# Antibody Fv variants against a Bacillota cupin domain-containing protein

Target, a cupin domain-containing protein from Bacillota: MENVKYVGKIDELPLIDCSEFIKGAEKRIIFGPGRFWDTHVMRCFKLAPGSVAPENQHPWEHQALCVGGKGKFVIGDTEYDIAGGSYMFVPGNIPHTFWNTSETEQLVIICIVPKEGDVNPLTASPEQKKFSFC

Starting Fv, with VH and VL each numbered sequentially: VH: QVQLQESGPGLVKPSQTLSLTCSFSGFAFNTNEIAVGWIRQPSGKGLEWLAHILGDGEAMYNPSLKSRLTISKDTSKNQVSLKITSVTAADTAVYFCARVTTEQVGFDSWGQGTLVTVSS VL: DIQMTQSTSSLSASVGDRVTITCRASQSVYGWFNWYQQKPGKAVKLLIYWAKSLHSGVPSRFSGSGSGTDYTLTISSLQQEDFATYFCQQTFSFPWTFGQGTKLEIK

Predicted complex (target, then binder):
């Protein structure tokens, strides 16, 4: 980039509308290849009340932080309550899902994956792009 | 300032190979976060994406034309080239090169275009 | 291949008008969608990327909306420099494809 912005607001980043995969969900890329981090992607997900992420399973890990709201997170066979300040680690190849349990607030999660866990948009297939929503 | 400029032969005979060069400046071209691509536009018609090549050398091709297309880069010269083999009148068009990045996934800087006519 | 259809090939409008240009994809493109402006003799310009995000340097009178298969470019108050041809594009699936264009003409 010709001019580098080191500090900014998440809500000013491009919105990737996830609603066809996760009803009521928004995705934004904070850091990743081409944006300050060549090996990993940091994503922000905002889930409206009642939103449920479909169960997913893949070789790569998630490191995640709940910034606000409240919800449930299932990792393997175990269900956890999450709220602002919660951290979550999902090992590779473990089924996982999460959902917003609030009737009024968004659930806001920051999630980090290796770069193969979020696609290169210049080369990815439609199937790979669909996986990047989780 | 990001700039791209196409150069090409202007006129090519049917069955020959069309060679195009995109010379660019104002950005680094050595990673998988940036690609330079080729788009063409026949007179009075819409735009057709042909191919793009990433700074790390990976290339994507329009499947309907893949057997006739070769995209390559010369990073030391800030150039990307496209070859189209076995041209016909259907390949007559204005050819654009343009940059696309992973941030926008949109061609955010275009050359002015160069006309190529395929004629006997 | 995903076909991008701009149902209106030509549209006449006056300076100051609110103008909408529509584009329909033959299947969902999930917001992997751009709008471009082309004027004769000039380089093509990116207006909108990710369906709704305004590209740097594009006037705020331009906006994008839509999801799934149906997308819209809106110009809130048409200016003289906005008379051009507008193309939509999807980047969800290869080949990346463009609409046929909508030419916006002065009335």
């Amino acid at each position: 980039m010709e001019n580098v912005k080191y500090v900014g607001k998440i809500d000013e980043l491009p919105l990737i509308d996830c609603s066809e995969f996760i009803k009521g969900a928004e995705k934004r890329i904070i850091f990743g290849p081409g944006r300050f981090w060549d090996t990993h992607v940091m994503r922000c997900f905002k889930l409206a009340p009642g939103s449920v992420a479909p169960e997913n399973q893949h070789p790569w890990e998630h490191q995640a932080l709940c910034v606000g709201g409240k919800g449930k997170f299932v990792i393997g066979d175990t269900e956890y309550d999450i709220a602002g300040g919660s951290y979550m680690f999902v090992p590779g190849n473990i089924p996982h899902t999460f959902w917003n349990t609030s009737e009024t607030e968004q659930l806001v999660i920051i999630c980090i994956v290796p770069k193969e866990g979020d696609v290169n948009p210049l080369t990815a297939s439609p199937e790979q792009k669909k996986f990047s929503f989780c | 300032q990001v700039q791209l400029q196409e150069s090409g032969p202007g006129l090519v005979k049917p069955s020959q190979t069309l060679s195009l060069t995109c010379s660019f400046s104002g950005f680094a071209f050595n990673t998988n976060e940036i690609a330079v691509g080729w788009i063409r536009q026949p007179s009075g018609k819409g735009l057709e994406w042909l191919a793009h090549i990433l700074g790390d050398g990976e290339a994507m091709y329009n499947p309907s034309l893949k057997s006739r297309l070769t995209i390559s880069k010369d990073t030391s010269k800030n150039q990307v080239s496209l070859k189209i083999t076995s041209v016909t009148a259907a390949d007559t068009a204005v050819y654009f090169c343009a940059r696309v990045t992973t941030e926008q996934v949109g061609f955010d800087s275009w050359g002015q275009g160069t006309l190529v006519t395929v004629s006997s | 291949d995903i076909q991008m259809t701009q149902s209106t090939s030509s549209l006449s409008a006056s300076v100051g008008d609110r103008v909408t240009i529509t584009c329909r994809a033959s299947q969902s493109v999930y917001g992997w969608f751009n709008w471009y402006q082309q004027k004769p003799g000039k380089a093509v310009k990116l207006l909108i990327y990710w369906a709704k995000s305004l590209h740097s340097g594009v006037p705020s009178r331009f906006s994008g909306s839509g999801s799934g298969t149906d997308y819209t470019l809106t110009i809130s108050s048409l200016q003289q420099e906005d008379f051009a041809t507008y193309f939509c594009q999807q980047t969800f699936s290869f080949p990346w494809t463009f609409g046929q264009g909508t030419k916006l003409e002065i009335k």

Binding has not been measured, and every structure and effect described here comes from a structure prediction model.

## 1. VL Y49I, K52Y, F92V and W96Y

Predicted binding is weaker with VL Y49I, K52Y, F92V and W96Y than in the starting design, which stays the best so far. Originally, VL Y49 rests against target P14, VL K52 forms a salt bridge with target D17, VL F92 covers target P126, K129 and K130, and VL W96 meets target L122. The variant cannot be placed reliably on the target, so its contacts are unknown. Shrinking these aromatic side chains while removing a charge pair plausibly takes away too much at once.

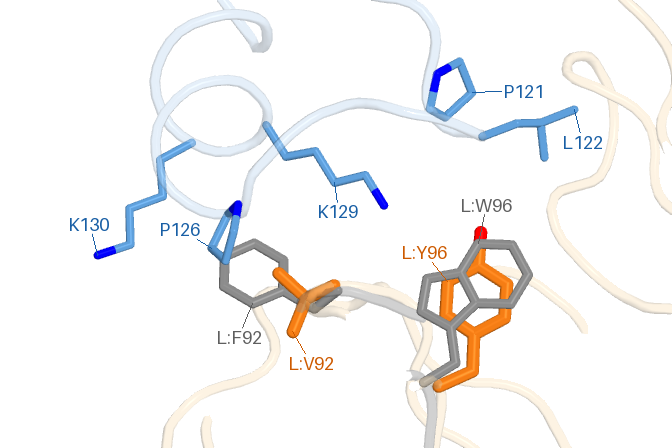
VL F92V and W96Y, with old side chains in gray, new ones in orange, and target P121, L122, P126, K129 and K130 in blue. Each close-up shows one of several predicted models, with close polar atoms joined by dashes; a bond that most other predictions lack is treated as absent in the text.

## 2. VL W32F and F94Q

VL W32F with F94Q is expected to enhance affinity, and both substitutions are carried forward. In CDR-L1, VL W32 lies against target P121 and K129. The smaller phenylalanine keeps K129 and trades P121 for target F133, which VL W50 now reaches too. In CDR-L3, VL F94 leans on target T123, whereas glutamine hydrogen bonds to the backbone of target L122. The new aromatic cluster, the hydrogen bond or both could account for the gain.

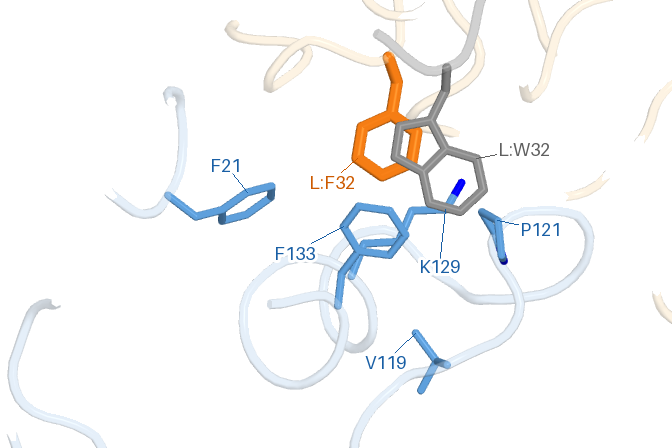
VL W32F beside target F21, P121, K129 and F133.

## 3. VL Y30E and F92W

VL Y30E and F92W leave predicted affinity about the same and are not kept. VL Y30 lies across target E20, F21 and K130, while glutamate gives up that packing and puts a negative charge near target E20. Tryptophan at VL 92 preserves the phenylalanine's contacts, and VL S93 gains one with target P126. Some contacts elsewhere disappear, including the salt bridge from VL K52 to target D17. The contacts do not readily explain why these losses cost so little.

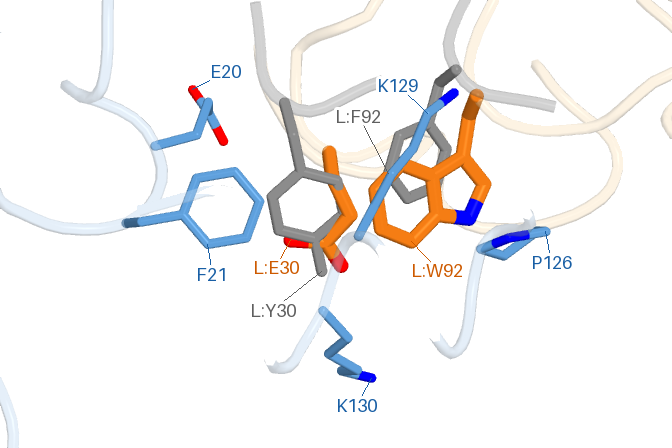
VL F92W and Y30E with target E20, F21, P126, K129 and K130.

## 4. VH H52Y and M60G, VL F32P and T91V

The variant carrying VH H52Y and M60G with VL F32P and T91V ranks far lower than the best design so far. Tyrosine at VH 52 exchanges a hydrogen bond to the target L122 backbone for packing against target T123. Glycine at VH 60 has no side chain to reach T123, and VH L54 also loses its hold on both target residues. Proline at VL 32 retains target F133 but not K129, while VL 91 keeps its backbone hydrogen bond to target K129. Thinner packing in both chains probably contributes.

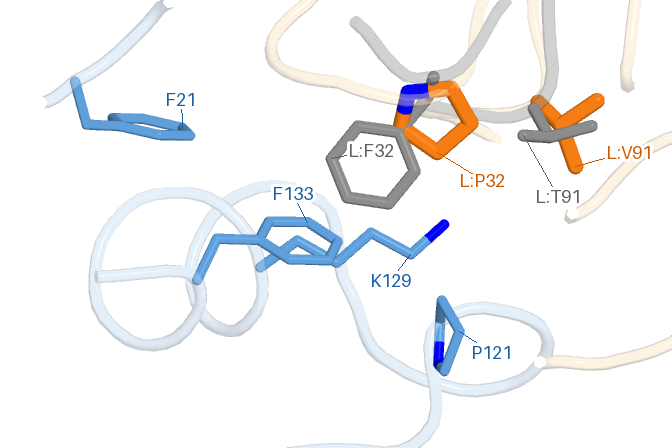
VL F32P and T91V near target F21, P121, K129 and F133.

## 5. VH M60L and E103Q

VH M60L with E103Q is predicted to be harmless but brings no gain, so the best design so far stands. Leucine takes over methionine's contact with target T123, and glutamine sits against target P14 as glutamate does. Both roughly preserve side-chain size, which fits the outcome. VH E33 loses its contact with target G34 at no evident net cost.

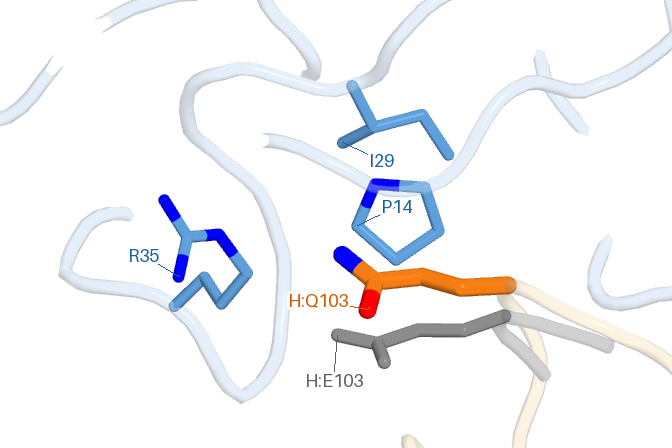
VH E103Q with target P14, I29 and R35.

## 6. VH I34M, VL Y30V, T91Q and F92E

With VH I34M and VL Y30V, T91Q and F92E, predicted affinity decreases sharply. Glutamate at VL 92 loses the ring's packing on target P126, K129 and K130, and forms no salt bridge with either lysine. Valine at VL 30 still reaches target E20 and F21, but not K130. The backbone hydrogen bonds from VL 91 and 92 to target K129 survive. VH 34 stays marginal, and VH L54 parts from target L122. The result suggests that these helical lysines are better served by a ring along their aliphatic stems than by an opposite charge.

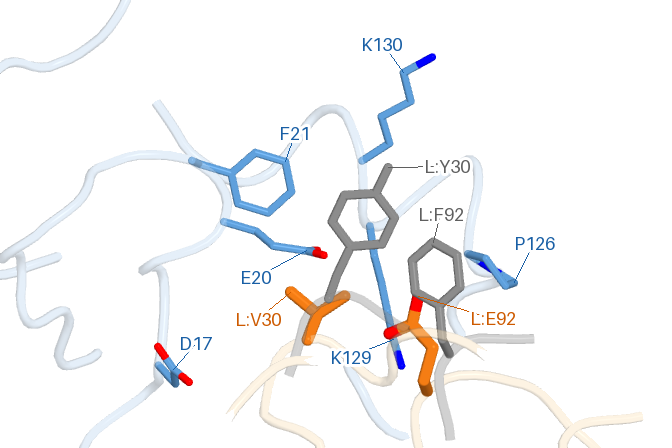
VL F92E and Y30V alongside target E20, F21, P126, K129 and K130.

## 7. VH M60T, VL F32W

The pairing of VH M60T and VL F32W is predicted to be harmful. The short threonine loses methionine's contact with target T123 and only grazes target L122. Restoring tryptophan at VL 32 swaps target F133 back for P121, and VH E33 again lies near the like-charged target D38. This agrees with a preference for phenylalanine at VL 32, although the VH substitution may share the responsibility.

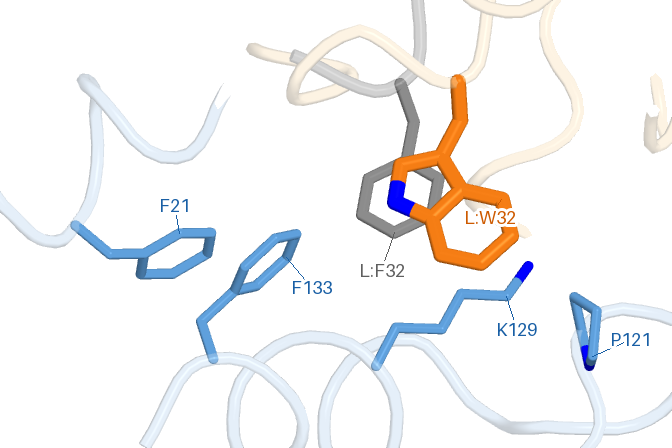
VL F32W among target F21, P121, K129 and F133.

## 8. VH V105F, VL Y30N, F32Y and F92W

Combining VH V105F with VL Y30N, F32Y and F92W is expected to reduce affinity. The larger side chain at VH 105 extends from target P121 to L122, and tryptophan again preserves the contacts of VL 92. However, asparagine at VL 30 loses target K130, and tyrosine at VL 32 loses target F133. Since variant 3 tolerates losing the VL Y30 packing, F133 is the more suggestive loss, though crowding at VH 105 is also possible.

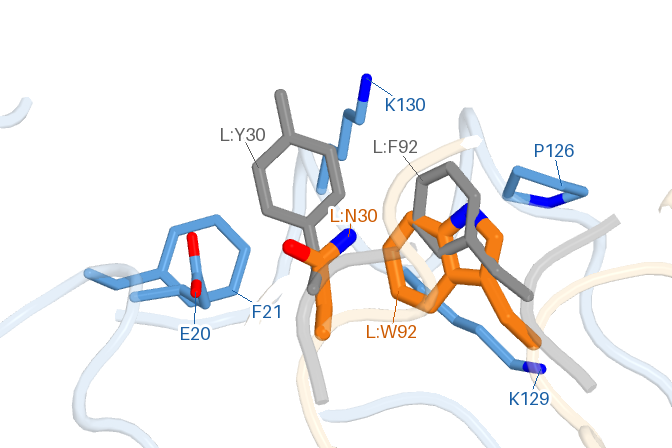
VL F92W and Y30N next to target E20, F21, P126, K129 and K130.

## 9. VH E58Y, VL F32D

VH E58Y and VL F32D together give weaker predicted binding. VH 58 contacts target T123 with either side chain. Aspartate at VL 32 forms a salt bridge with target K129, but the ring's packing against K129 and F133 is gone, and VL W50 loses target F133 as well. Charged groups must shed water to pair, so the salt bridge may not repay the loss of the aromatic cluster.

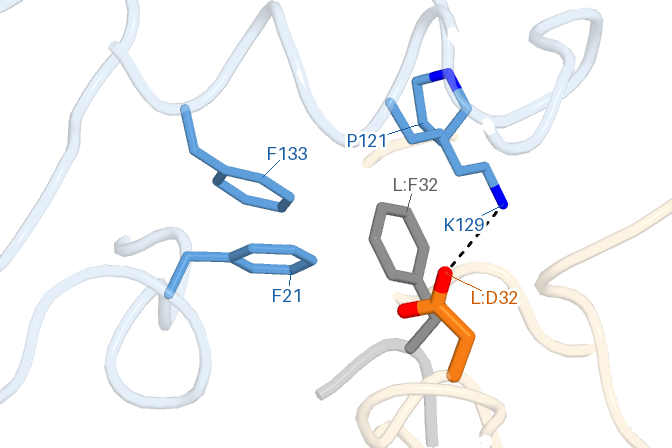
VL F32D with target F21, P121, K129 and F133.

## 10. VH E33D and E103Q

Predicted affinity increases with VH E33D and E103Q, making this the best design so far. In CDR-H1, the shorter aspartate keeps target G34 and releases target P33. In CDR-H3, glutamine stays against target P14. The new contacts appear elsewhere: VH V2 meets target E2, VH R99 forms a salt bridge with that same residue, and VL Y49 rests on target P14. A small settling of the interface may be responsible. VH E103Q brings no gain in variant 5, which hints at a role for VH E33D, but neither is tested alone.

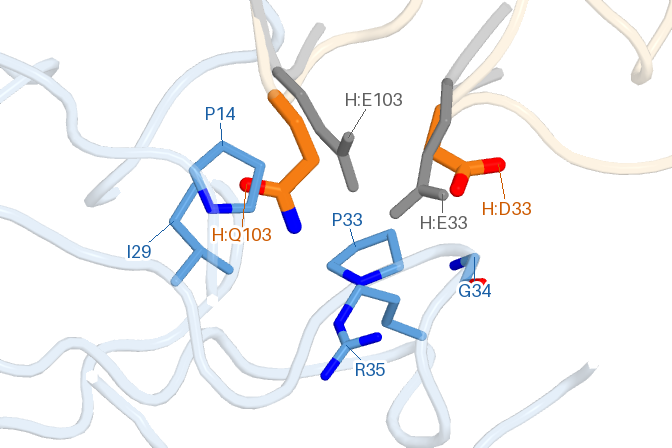
VH E33D and E103Q near target P14, I29, P33, G34 and R35.

## 11. VH A28P, D33E and Q103E, VL Q94Y

With VH A28P, D33E and Q103E plus VL Q94Y, the design ranks lower. Proline at VH 28 loses a faint contact with target M1. The two reversions keep their contacts with target G34 and P14, but VH V2 and R99 let go of target E2, and VH T31 leaves target G34. Tyrosine at VL 94 extends the backbone hydrogen bonding from target L122 to T123 and A124, and also packs against T123. Any benefit from those additions appears to be outweighed, perhaps by undoing variant 10.

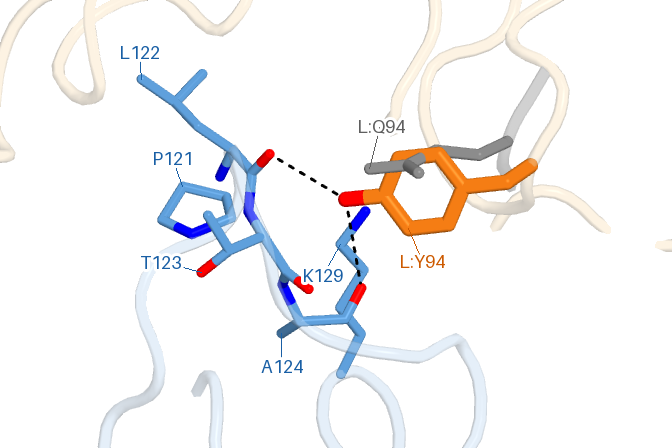
VL Q94Y beside target L122, T123 and A124.

## 12. VL F32L and S53T

VL F32L and S53T are predicted to be harmful in combination. In the best design so far, VL F32 touches target F21, K129 and F133, whereas leucine reaches only F133. Threonine at VL 53 loses serine's hydrogen bond to the target L15 backbone. The contacts of VH V2 with target E2 and VH T31 with target G34 also lapse. Hydrophobicity alone may not replace a flat ring at VL 32, but the lost hydrogen bond could matter as much.

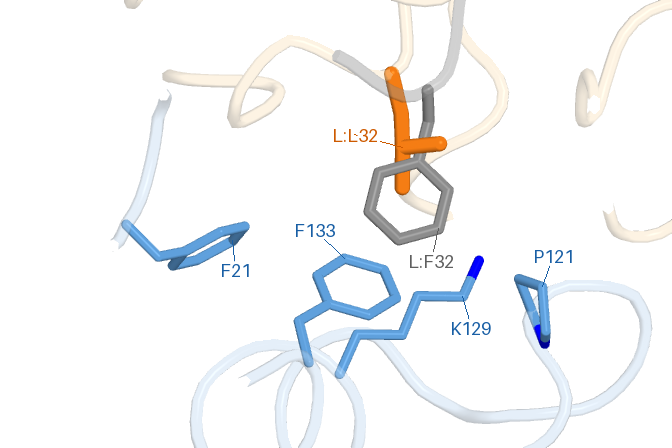
VL F32L alongside target F21, P121, K129 and F133.

## 13. VH D33T, L54N and T102R, VL F92Y

Predicted binding is much weaker with VH D33T, L54N and T102R and VL F92Y. Threonine at VH 33 leaves target G34, and asparagine at VH 54 only brushes target L122 and T123, where leucine packs. Arginine at VH 102 reaches beyond target P121 and L122 to I16 and N120, pairs with D118 and hydrogen bonds to the V119 backbone, but also approaches the positive target K27. Tyrosine at VL 92 gains a hydrogen bond to the target P126 backbone and loses K130. The whole Fv shifts, and VH V2 and R99 lose target E2. One reading is that the long arginine makes its contacts at the expense of the wider fit.

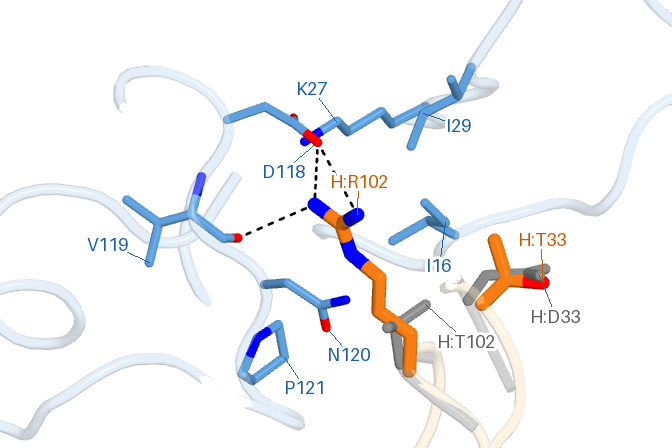
VH T102R and D33T near target I16, K27, D118, V119 and N120, with the old binder overlaid on the new pose.

## 14. VH A28S, F29L, I34V and T102S

VH A28S, F29L, I34V and T102S are predicted to be helpful as a set, and all are kept. Their own contacts hardly change: VH 28 skims target M1, VH 29 has no stable partner on the target, VH 34 grazes target L122, and VH 102 stays against target P121 and L122. Nearby, VH Q103 gains a hydrogen bond to the target I29 backbone, and VH Q104 meets target P14. The smaller side chains at VH 29, 34 and 102 may let CDR-H3 settle closer, though no single substitution can be credited.

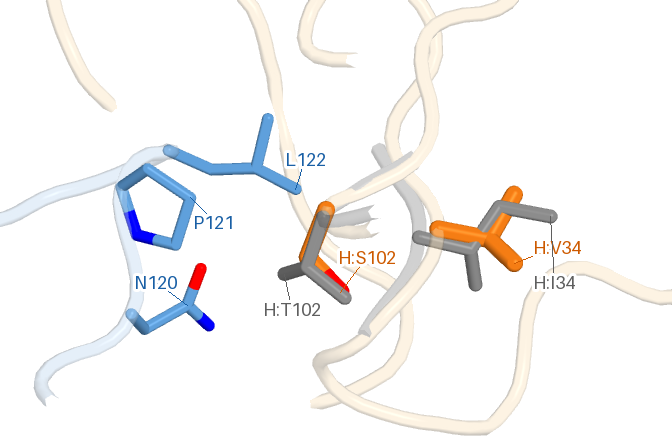
VH T102S and I34V with target N120, P121 and L122.

## Final design

Variant 14 is the best overall and ranks far higher than the start, with a confidently predicted interface. It carries VH A28S, F29L, E33D, I34V, T102S and E103Q, together with VL W32F and F94Q.

Final sequence: VH: QVQLQESGPGLVKPSQTLSLTCSFSGFSLNTNDVAVGWIRQPSGKGLEWLAHILGDGEAMYNPSLKSRLTISKDTSKNQVSLKITSVTAADTAVYFCARVTSQQVGFDSWGQGTLVTVSS VL: DIQMTQSTSSLSASVGDRVTITCRASQSVYGFFNWYQQKPGKAVKLLIYWAKSLHSGVPSRFSGSGSGTDYTLTISSLQQEDFATYFCQQTFSQPWTFGQGTKLEIK

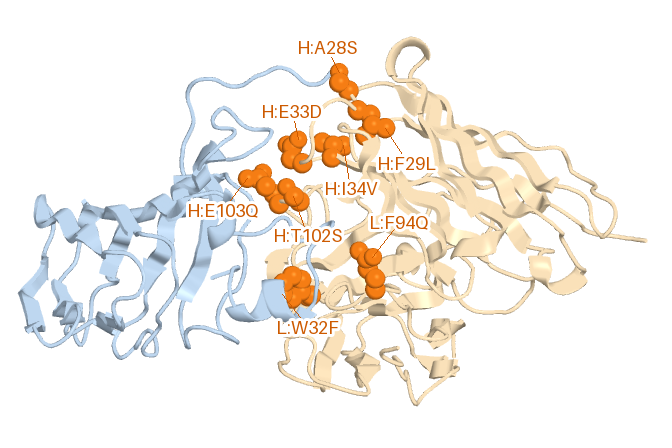
The final complex, with the target in pale blue, the Fv in pale orange and side chains that differ from the start as orange spheres.

## What this target wants from a binder

Every variant combines substitutions, so preferences at single positions are inferences. Around target P126, K129, K130 and F133, the predictions favor aromatic side chains: phenylalanine at VL 32, supported by VL W50, and phenylalanine at VL 92, where tryptophan makes the same contacts. Every variant that replaces VL F32 ranks lower.

At target P121 to T123, the favored designs supply hydrophobic packing from VH L54, M60, V100 and V105 and VL W96, with leucine tolerated at VH 60. They keep VH 102 small and hydrogen bond to the target backbone through VH H52 and VL Q94. Elsewhere they use polar residues, namely VH D33, VH Q103 and VL S53, and salt bridges from VH R99 to target E2 and from VL K52 to target D17.

The predictions argue against trading the rings at VL 32 or 92 for acids, cutting back the hydrophobic side chains at VH 54 and 60, or placing a long, charged residue at VH 102. They favor modest changes that preserve the existing packing over new polar contacts gained at its expense.